Student: The target is shikimate kinase from Candidatus Nomurabacteria.

Target sequence: MRKIYYVTGVSGTGKTTVTKELNKRGIFAIDQDSKEYGLCSWKHNKTMRNAKFEYGIGKEFLEANDWYCDIEKLKKILNENEKISFVCGVSANQDEYLNLFDKVFLLQCPLETLVKRIDEREDHQFGKHQSEKEHILNWYKDFPQNLIDKGAIVINNINPINIVVDKILKNIS

Starting minibinder: MSISEFLKKTGLSAEELISILLELADEVARMSKSGEISKDEAFDIIFFLSYLISQARKVEREQQ

Structure prediction before any mutation:
């Protein structure tokens, strides 16, 4: 029976590790970020031209560019498999194609670690903006609830990879 | 809560939220350069920030 699953969020150890464990168990899984499939690329957000990653990963690059998934290519790859398929990744446009999936799994971490470090800093340089950063950090801690409301299943990613994948597979039986 | 609900609750504009998300991207870059997080961890976060910024831009366009 054909079922298609999405594993997204912030993995900390890379979604490649989840993909490899699924593949080791004989399950078709692709790493959305992998060059093998050419599914995603950085695109300039106004022109949709391919962007070059020239300046590292800071704010100037993200201000101009989105990590974009080619939805038609994704559909073609998924249509080639008649059994269970997993796609592991994230993209700026994923809300446009999440409805293709029978279930969505949200991995939690390490943005929780980043949020914790920012909360622990006492460097508060922007008055109003400091309060608003705290609201955003708290919203991010609660962000999984929005995905859960849309049907996402939260998976805590602090366990060994085999346990993480066991939990994922338990939710598809 | 949705980004739209969050903006209403906090009084933030979509533009202000995007600015803060971009500052988080610079912090991630700094942490990667210092070795506090690996490049793989940094890219995982950056890809997710790209998603959040895109969502905030959709709200910004809808408010116009």
């Amino acid at each position: 029976m054909r079922k298609i699953y999405y594993v997204t969020g912030v993995s900390g150890t890379g979604k490649t590790t989840v993909t490899k464990e699924l593949n080791k168990r004989g399950i078709f899984a692709i790493d959305q970020d992998s060059k093998e499939y050419g599914l995603c690329s950085w695109k300039h957000n106004k022109t949709m031209r391919n962007a070059k990653f020239e300046y590292g990963i800071g704010k100037e690059f993200l201000e101009a560019n989105d990590w974009y998934c080619d939805i038609e290519k994704l559909k073609k790859i998924l249509n080639e498999n008649e059994k269970i398929s997993f796609v592991c990744g994230v993209s700026a446009n994923q809300d446009e194609y999440l409805n293709l999936f029978d279930k969505v799994f949200l991995l939690q971490c390490p943005l929780e670690t980043l949020v914790k470090r920012i909360d622990e800093r006492e460097d508060h340089q922007f008055g109003k903006h400091q309060s608003e950063k705290e609201h955003i950090l708290n919203w991010y801690k609660d962000f999984p609830q929005n995905l859960i409301d849309k049907g996402a299943i939260v998976i805590n990613n602090i366990n060994p990879i085999n346990i993480v994948v066991d939990k994922i597979l338990k939710n598809i039986s | 809560m949705s980004i739209s609900e969050f903006l209403k609750k906090t009084g933030l504009s979509a533009e202000e939220l995007i600015s803060i998300l971009l500052e988080l991207a610079d912090e991630v870059a700094r942490m990667s350069k210092s070795g506090e997080i690996s490049k793989d961890e940094a890219f995982d976060i950056i890809f997710f920030l790209s998603y959040l910024i895109s969502q905030a831009r959709k709200v910004e366009r809808e408010q116009q």

Tutor: Every structure and binding effect we discuss is a computed prediction, not a measurement.

Student: What do L17F, I46L and S50G do to the binder?

Tutor: The variant ranks lower, so the starting design remains the current lead. Phe17 adds contact with target Trp139, but Leu46 trades target Trp42 and Leu62 for Ile57. Gly50 loses serine's contact with Trp42 and its hydrogen bond to the target's Trp67 backbone. Loosening that tryptophan patch may be the cost.

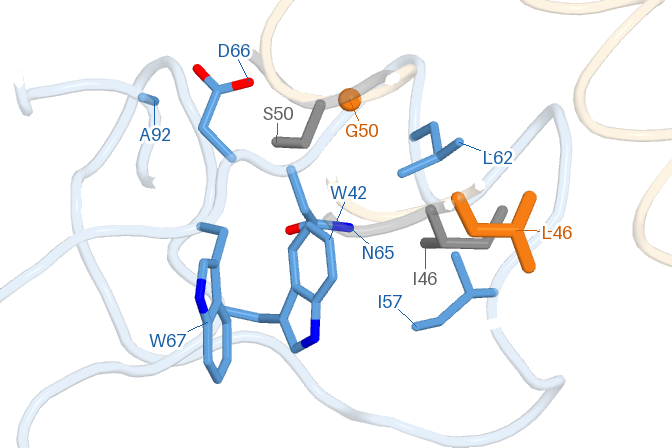
S50G and I46L near target Trp42 and Trp67, with old side chains gray, new ones orange and target residues blue. Only one of the repeated predictions is pictured each time, with dashes for its possible hydrogen bonds; the text counts only contacts that most of the models share.

Student: What about I45H?

Tutor: Predicted affinity rises, making this the current lead. Isoleucine lies against target Pro110, Leu111 and Leu114; histidine instead meets Val10 and hydrogen-bonds to Tyr140. A ring that both packs and offers a polar partner may suit this spot better.

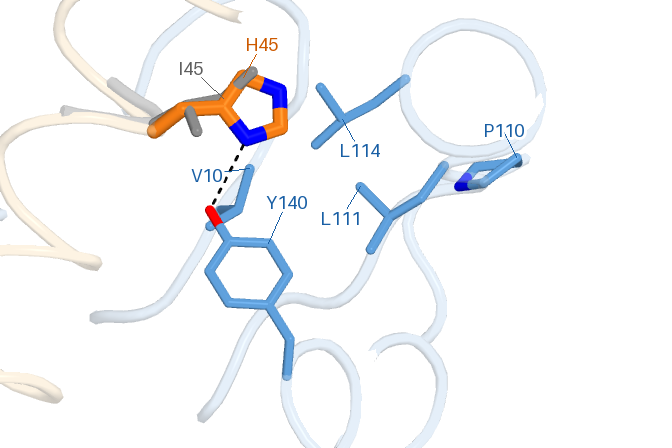
I45H among target Val10, Leu111 and Tyr140.

Student: And F6V, L22F and R57W?

Tutor: That ranks far lower. Val6 keeps target Trp139 but loses His135 and Ile136, while Phe22 keeps leucine's neighbors. Trp57 finds no stable partner, whereas arginine bonds to the target's Glu63 backbone and pairs with Asp66. Both the lost packing and the lost polar contacts could matter.

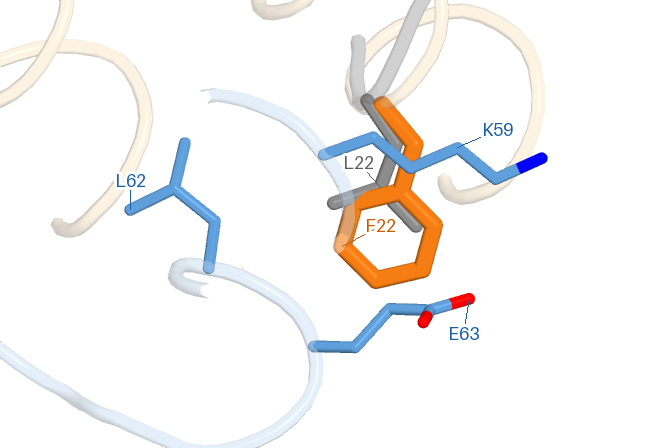
L22F beside target Lys59, Leu62 and Glu63.

Student: How does F48D fare?

Tutor: It is computed to be unfavorable. Phenylalanine covers target Gly9, Val10 and Tyr140. Aspartate keeps Val10, bonds to Ser11's backbone and pairs with Lys15, but binder Asp44 loses its own bonds to Ser11 and Lys15. In this design, the acids may compete for partners.

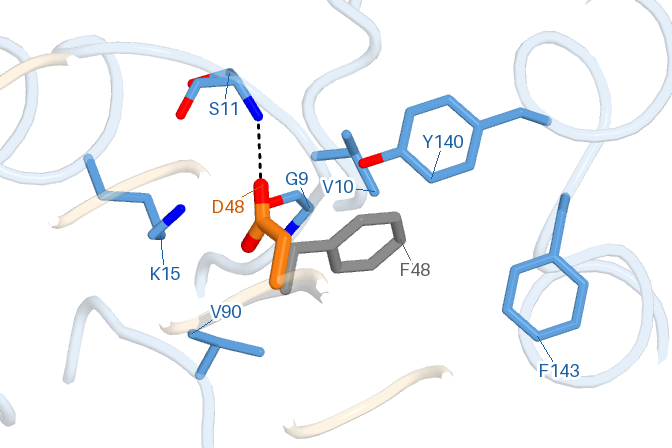
F48D near target Val10, Ser11 and Lys15.

Student: What happens with F6W, L24R and D26F?

Tutor: Predicted affinity falls sharply. Trp6 loses target His135 and Ile136, as valine does. Arg24 pairs with target Asp119 but gives up leucine's contacts with Phe126, Leu137 and Tyr140, and Phe26 cannot make aspartate's hydrogen bond to the target's Lys59 backbone. A charge in greasy surroundings may hurt, though no substitution is isolated.

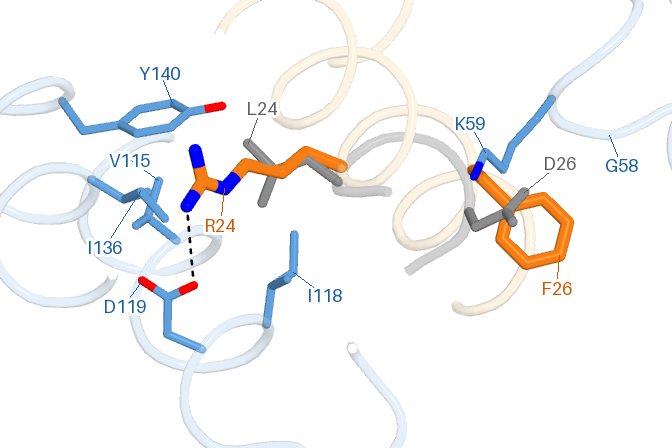
L24R and D26F with target Lys59, Ile118 and Asp119.

Student: And L24I, K39F and F47K?

Tutor: This ranks higher and becomes the current lead. Lys47 keeps phenylalanine's packing against target Asp33, Trp42 and Trp67, loses Val90, and adds a salt bridge to Asp33. Its hydrocarbon stem and charged tip plausibly suit aromatic rings beside an acid. Ile24 retains target Ile118 and Tyr140, and position 39 has no consistent partner before or after. All three carry forward, with credit unassigned.

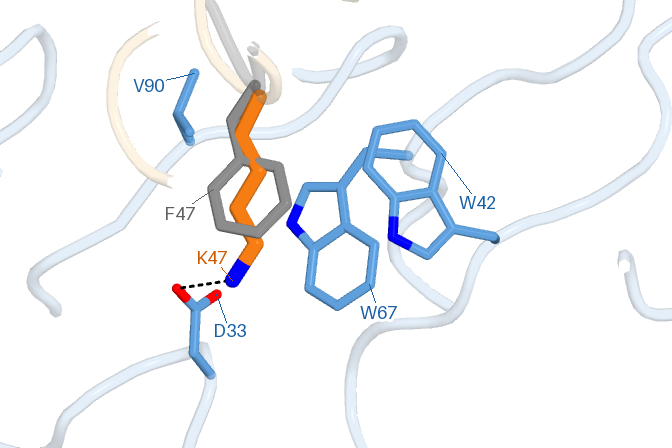
F47K beside target Asp33, Trp42 and Trp67.

Student: What do E23D, S50H and Y51L give?

Tutor: A much lower ranking, and the binder cannot be placed reliably, so new contacts are unknown. In the current lead, Glu23 pairs with target Lys59, Ser50 bonds to the target's Trp67 backbone, and Tyr51 lies against target Ala92 and Gln94 while bonding to Asp95. Histidine may crowd serine's site, and leucine lacks tyrosine's hydroxyl.

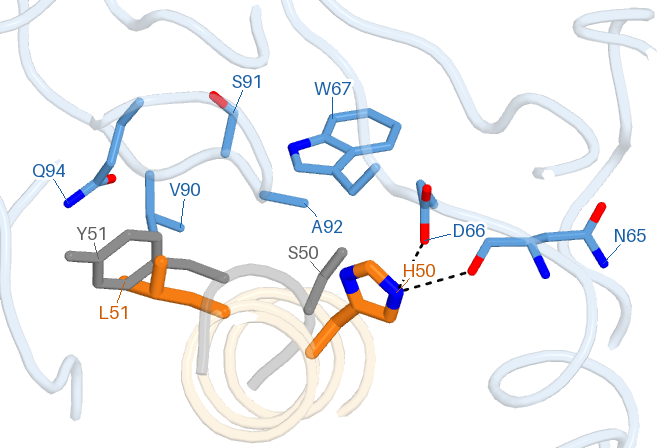
Y51L and S50H with target Trp67, Ala92 and Gln94.

Student: How about L22K, E23F and E36N?

Tutor: They are computed to be strongly unfavorable. Lys22 pairs with target Glu63 but loses Leu62. Phe23 exchanges the salt bridge to target Lys59 for packing around Ile118 and Phe126, and Asn36 loses the bridge to target Arg117. The gains apparently do not repay the losses.

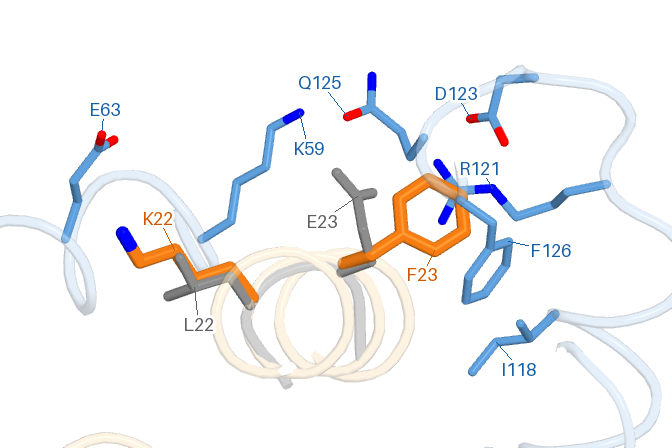
E23F and L22K near target Lys59, Glu63 and Phe126.

Student: And L52M with S54N?

Tutor: Predicted affinity falls. Met52 keeps target Phe143 and exchanges Leu147 for Trp139 and Tyr140. Asn54 still touches target Ala92 but lacks serine's hydrogen bond to its backbone, which may need a short side chain.

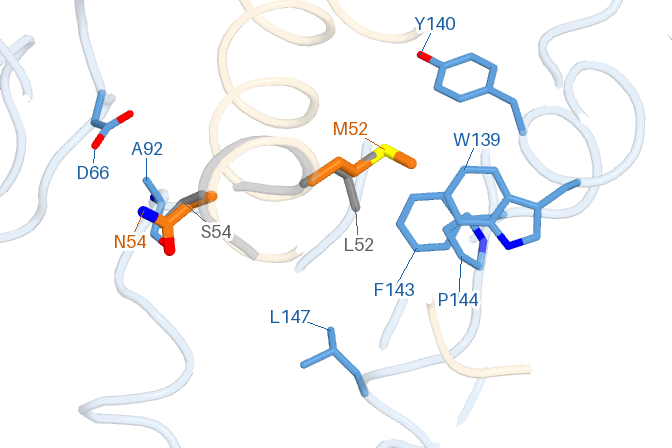
L52M and S54N with target Ala92, Trp139 and Phe143.

Student: What about M1Y and E27K?

Tutor: The variant ranks lower. Tyr1 only grazes target Asn146, where methionine packs. Lys27 loses glutamate's salt bridges to target Arg117 and Arg121, and binder Glu36 also loses its bridge to Arg117. Positive charge probably suits this arginine patch poorly.

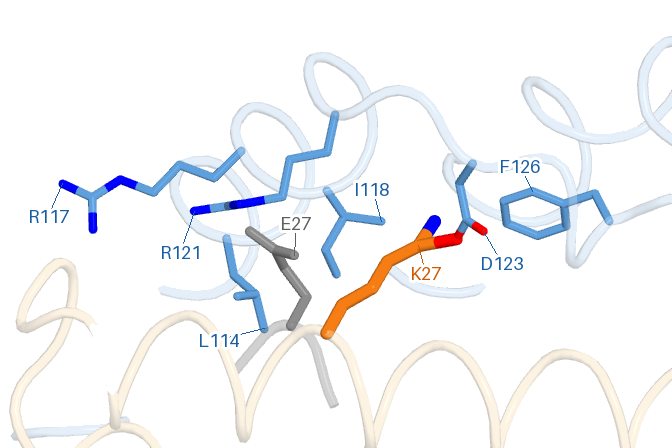
E27K near target Arg117, Ile118 and Arg121.

Student: What comes of F43E and I46A?

Tutor: The pair is computed to be favorable and joins the current lead. Both positions let go of target Ile57. Glu43 keeps target Phe53 and hydrogen-bonds to Trp42, while Ala46 fits against target Trp42, Phe53 and Leu62. Binder Ala25 now reaches target Gly58, and binder Ala29 and Lys33 reach Gly56, suggesting that less bulk lets the neighboring helix settle closer.

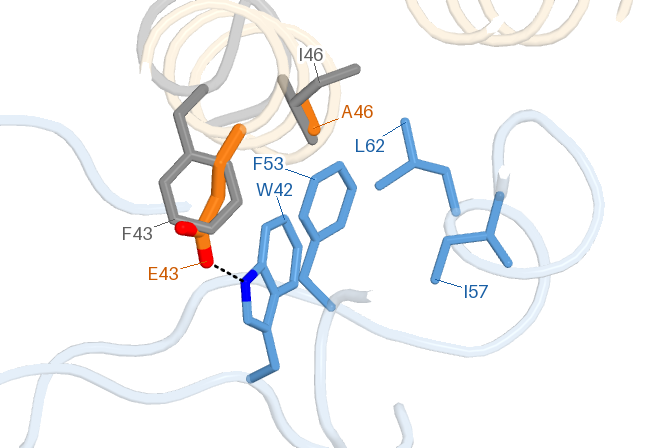
I46A and F43E beside target Trp42, Phe53 and Leu62.

Student: And M1Q, E27Q and K47R?

Tutor: Predicted affinity is about unchanged, so the current lead stays. Gln1 remains beside target Gln145. Gln27 replaces a salt bridge to target Arg117 with a hydrogen bond to Arg121. Arg47 reproduces lysine's packing and its bridge to target Asp33, so either long, basic side chain seems acceptable.

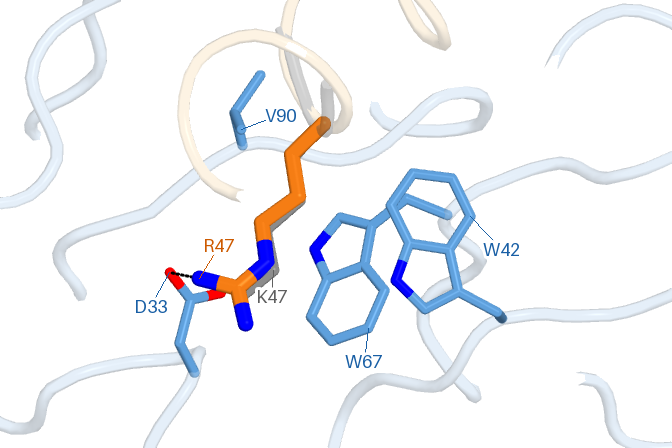
K47R with target Asp33, Trp42 and Trp67.

Student: How do S19D, E23D and F48D compare?

Tutor: They rank about level and are not kept. Position 19 has no lasting contact either way, and Asp23 still pairs with target Lys59. Asp48 trades target Tyr140 and Phe143 for hydrogen bonds to Ser11. Binder Asp44 now has no bond to Ser11 to lose, which might explain why F48D is tolerated here.

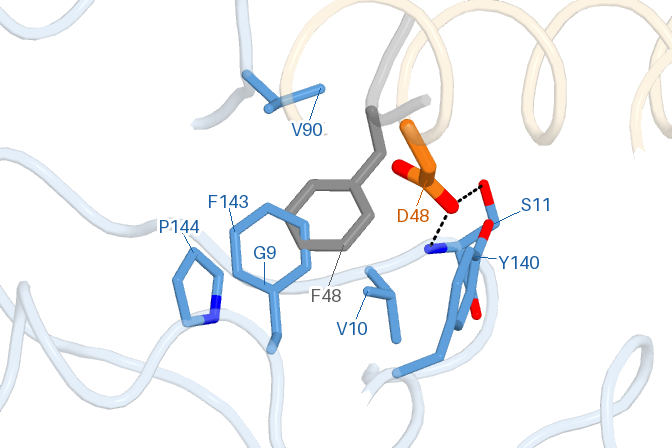
F48D near target Ser11, Tyr140 and Phe143.

Student: What does E23D do alone?

Tutor: It is computed to be neutral and is not adopted. The shorter acid preserves the bridge to target Lys59 and contact with Gln125. That points toward S50H or Y51L in the earlier steep drop, although the background differs.

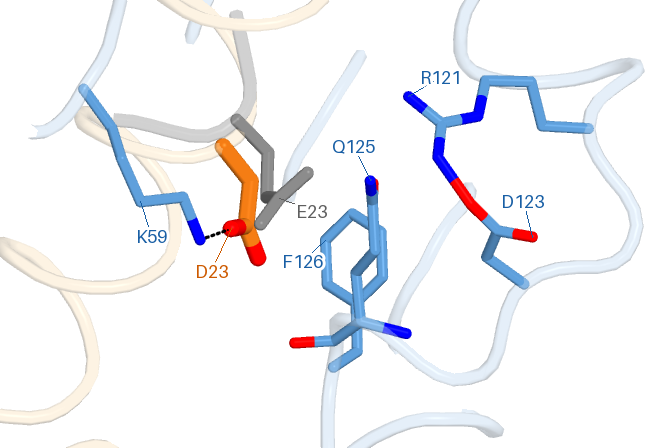
E23D beside target Lys59 and Gln125.

Student: And E23D with D44S?

Tutor: The ranking hardly moves, and the current lead stands. Asp23 keeps the same partners. Ser44 removes a negative charge near target Asp33 but makes only faint contact with Ser11, so relief and loss may cancel.

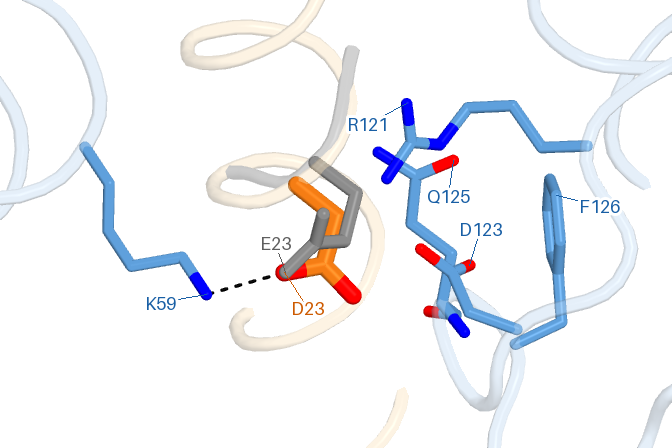
E23D with target Lys59, Gln125 and Phe126.

Student: What about E27D, A46L and F48Q?

Tutor: Predicted affinity stays similar, and none is kept. Asp27 switches its salt bridge from target Arg117 to Lys133. Leu46 has alanine's partners, so smallness there seems inessential. Gln48 gives up target Tyr140 and Phe143 but bonds to Val10's backbone, perhaps another even exchange of packing for polar contact.

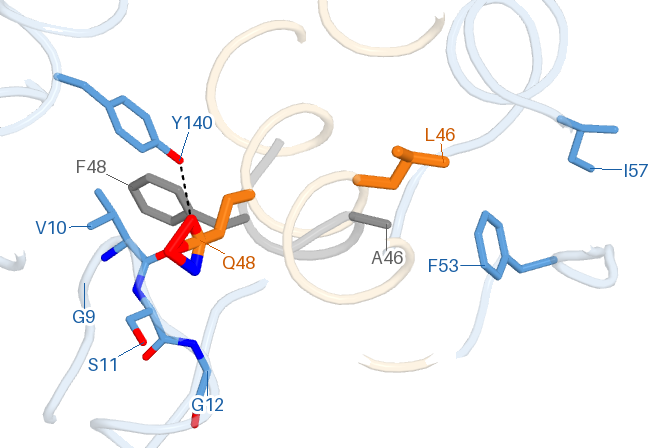
F48Q and A46L near target Val10, Phe53 and Tyr140.

Student: Which design is best overall?

Tutor: The one carrying L24I, K39F, F43E, I45H, I46A and F47K. It ranks far higher than the start, with a confidently predicted interface.

Final sequence: MSISEFLKKTGLSAEELISILLEIADEVARMSKSGEISFDEAEDHAKFLSYLISQARKVEREQQ

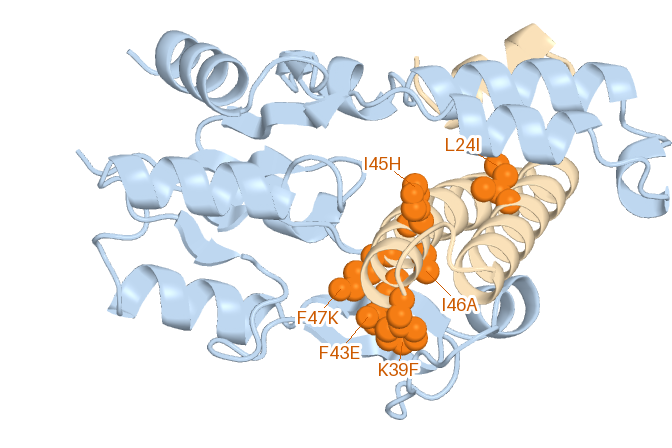
The final complex, with the target pale blue, the binder pale orange and side chains differing from the start as orange spheres.

Student: So what does this target want from a binder?

Tutor: The predictions favor hydrophobic packing edged with matched polar groups. Around target Trp42, Trp67 and Asp33, they favor a long, basic residue at binder position 47, Glu43 together with an aliphatic residue at 46, and the small hydrogen-bonding Ser50. Histidine at 45 is the only gain isolated to one substitution, though its contacts do not persist in the final model. There, binder Phe39 lies against target Phe53 and Tyr55.

They also favor keeping binder Phe6, Leu22 and Ile24 for packing, Asp26, Tyr51, Ser54 and Arg57 for hydrogen bonds, and acids at 23 and 36 facing target Lys59 and Arg117. Positions 44 and 48 appear more flexible, depending on their neighbors. They disfavor positive charge at 24 or 27, glycine or histidine at 50, and aromatic replacements for the charged residues at 23, 26 and 57, though these warnings all come from combined substitutions.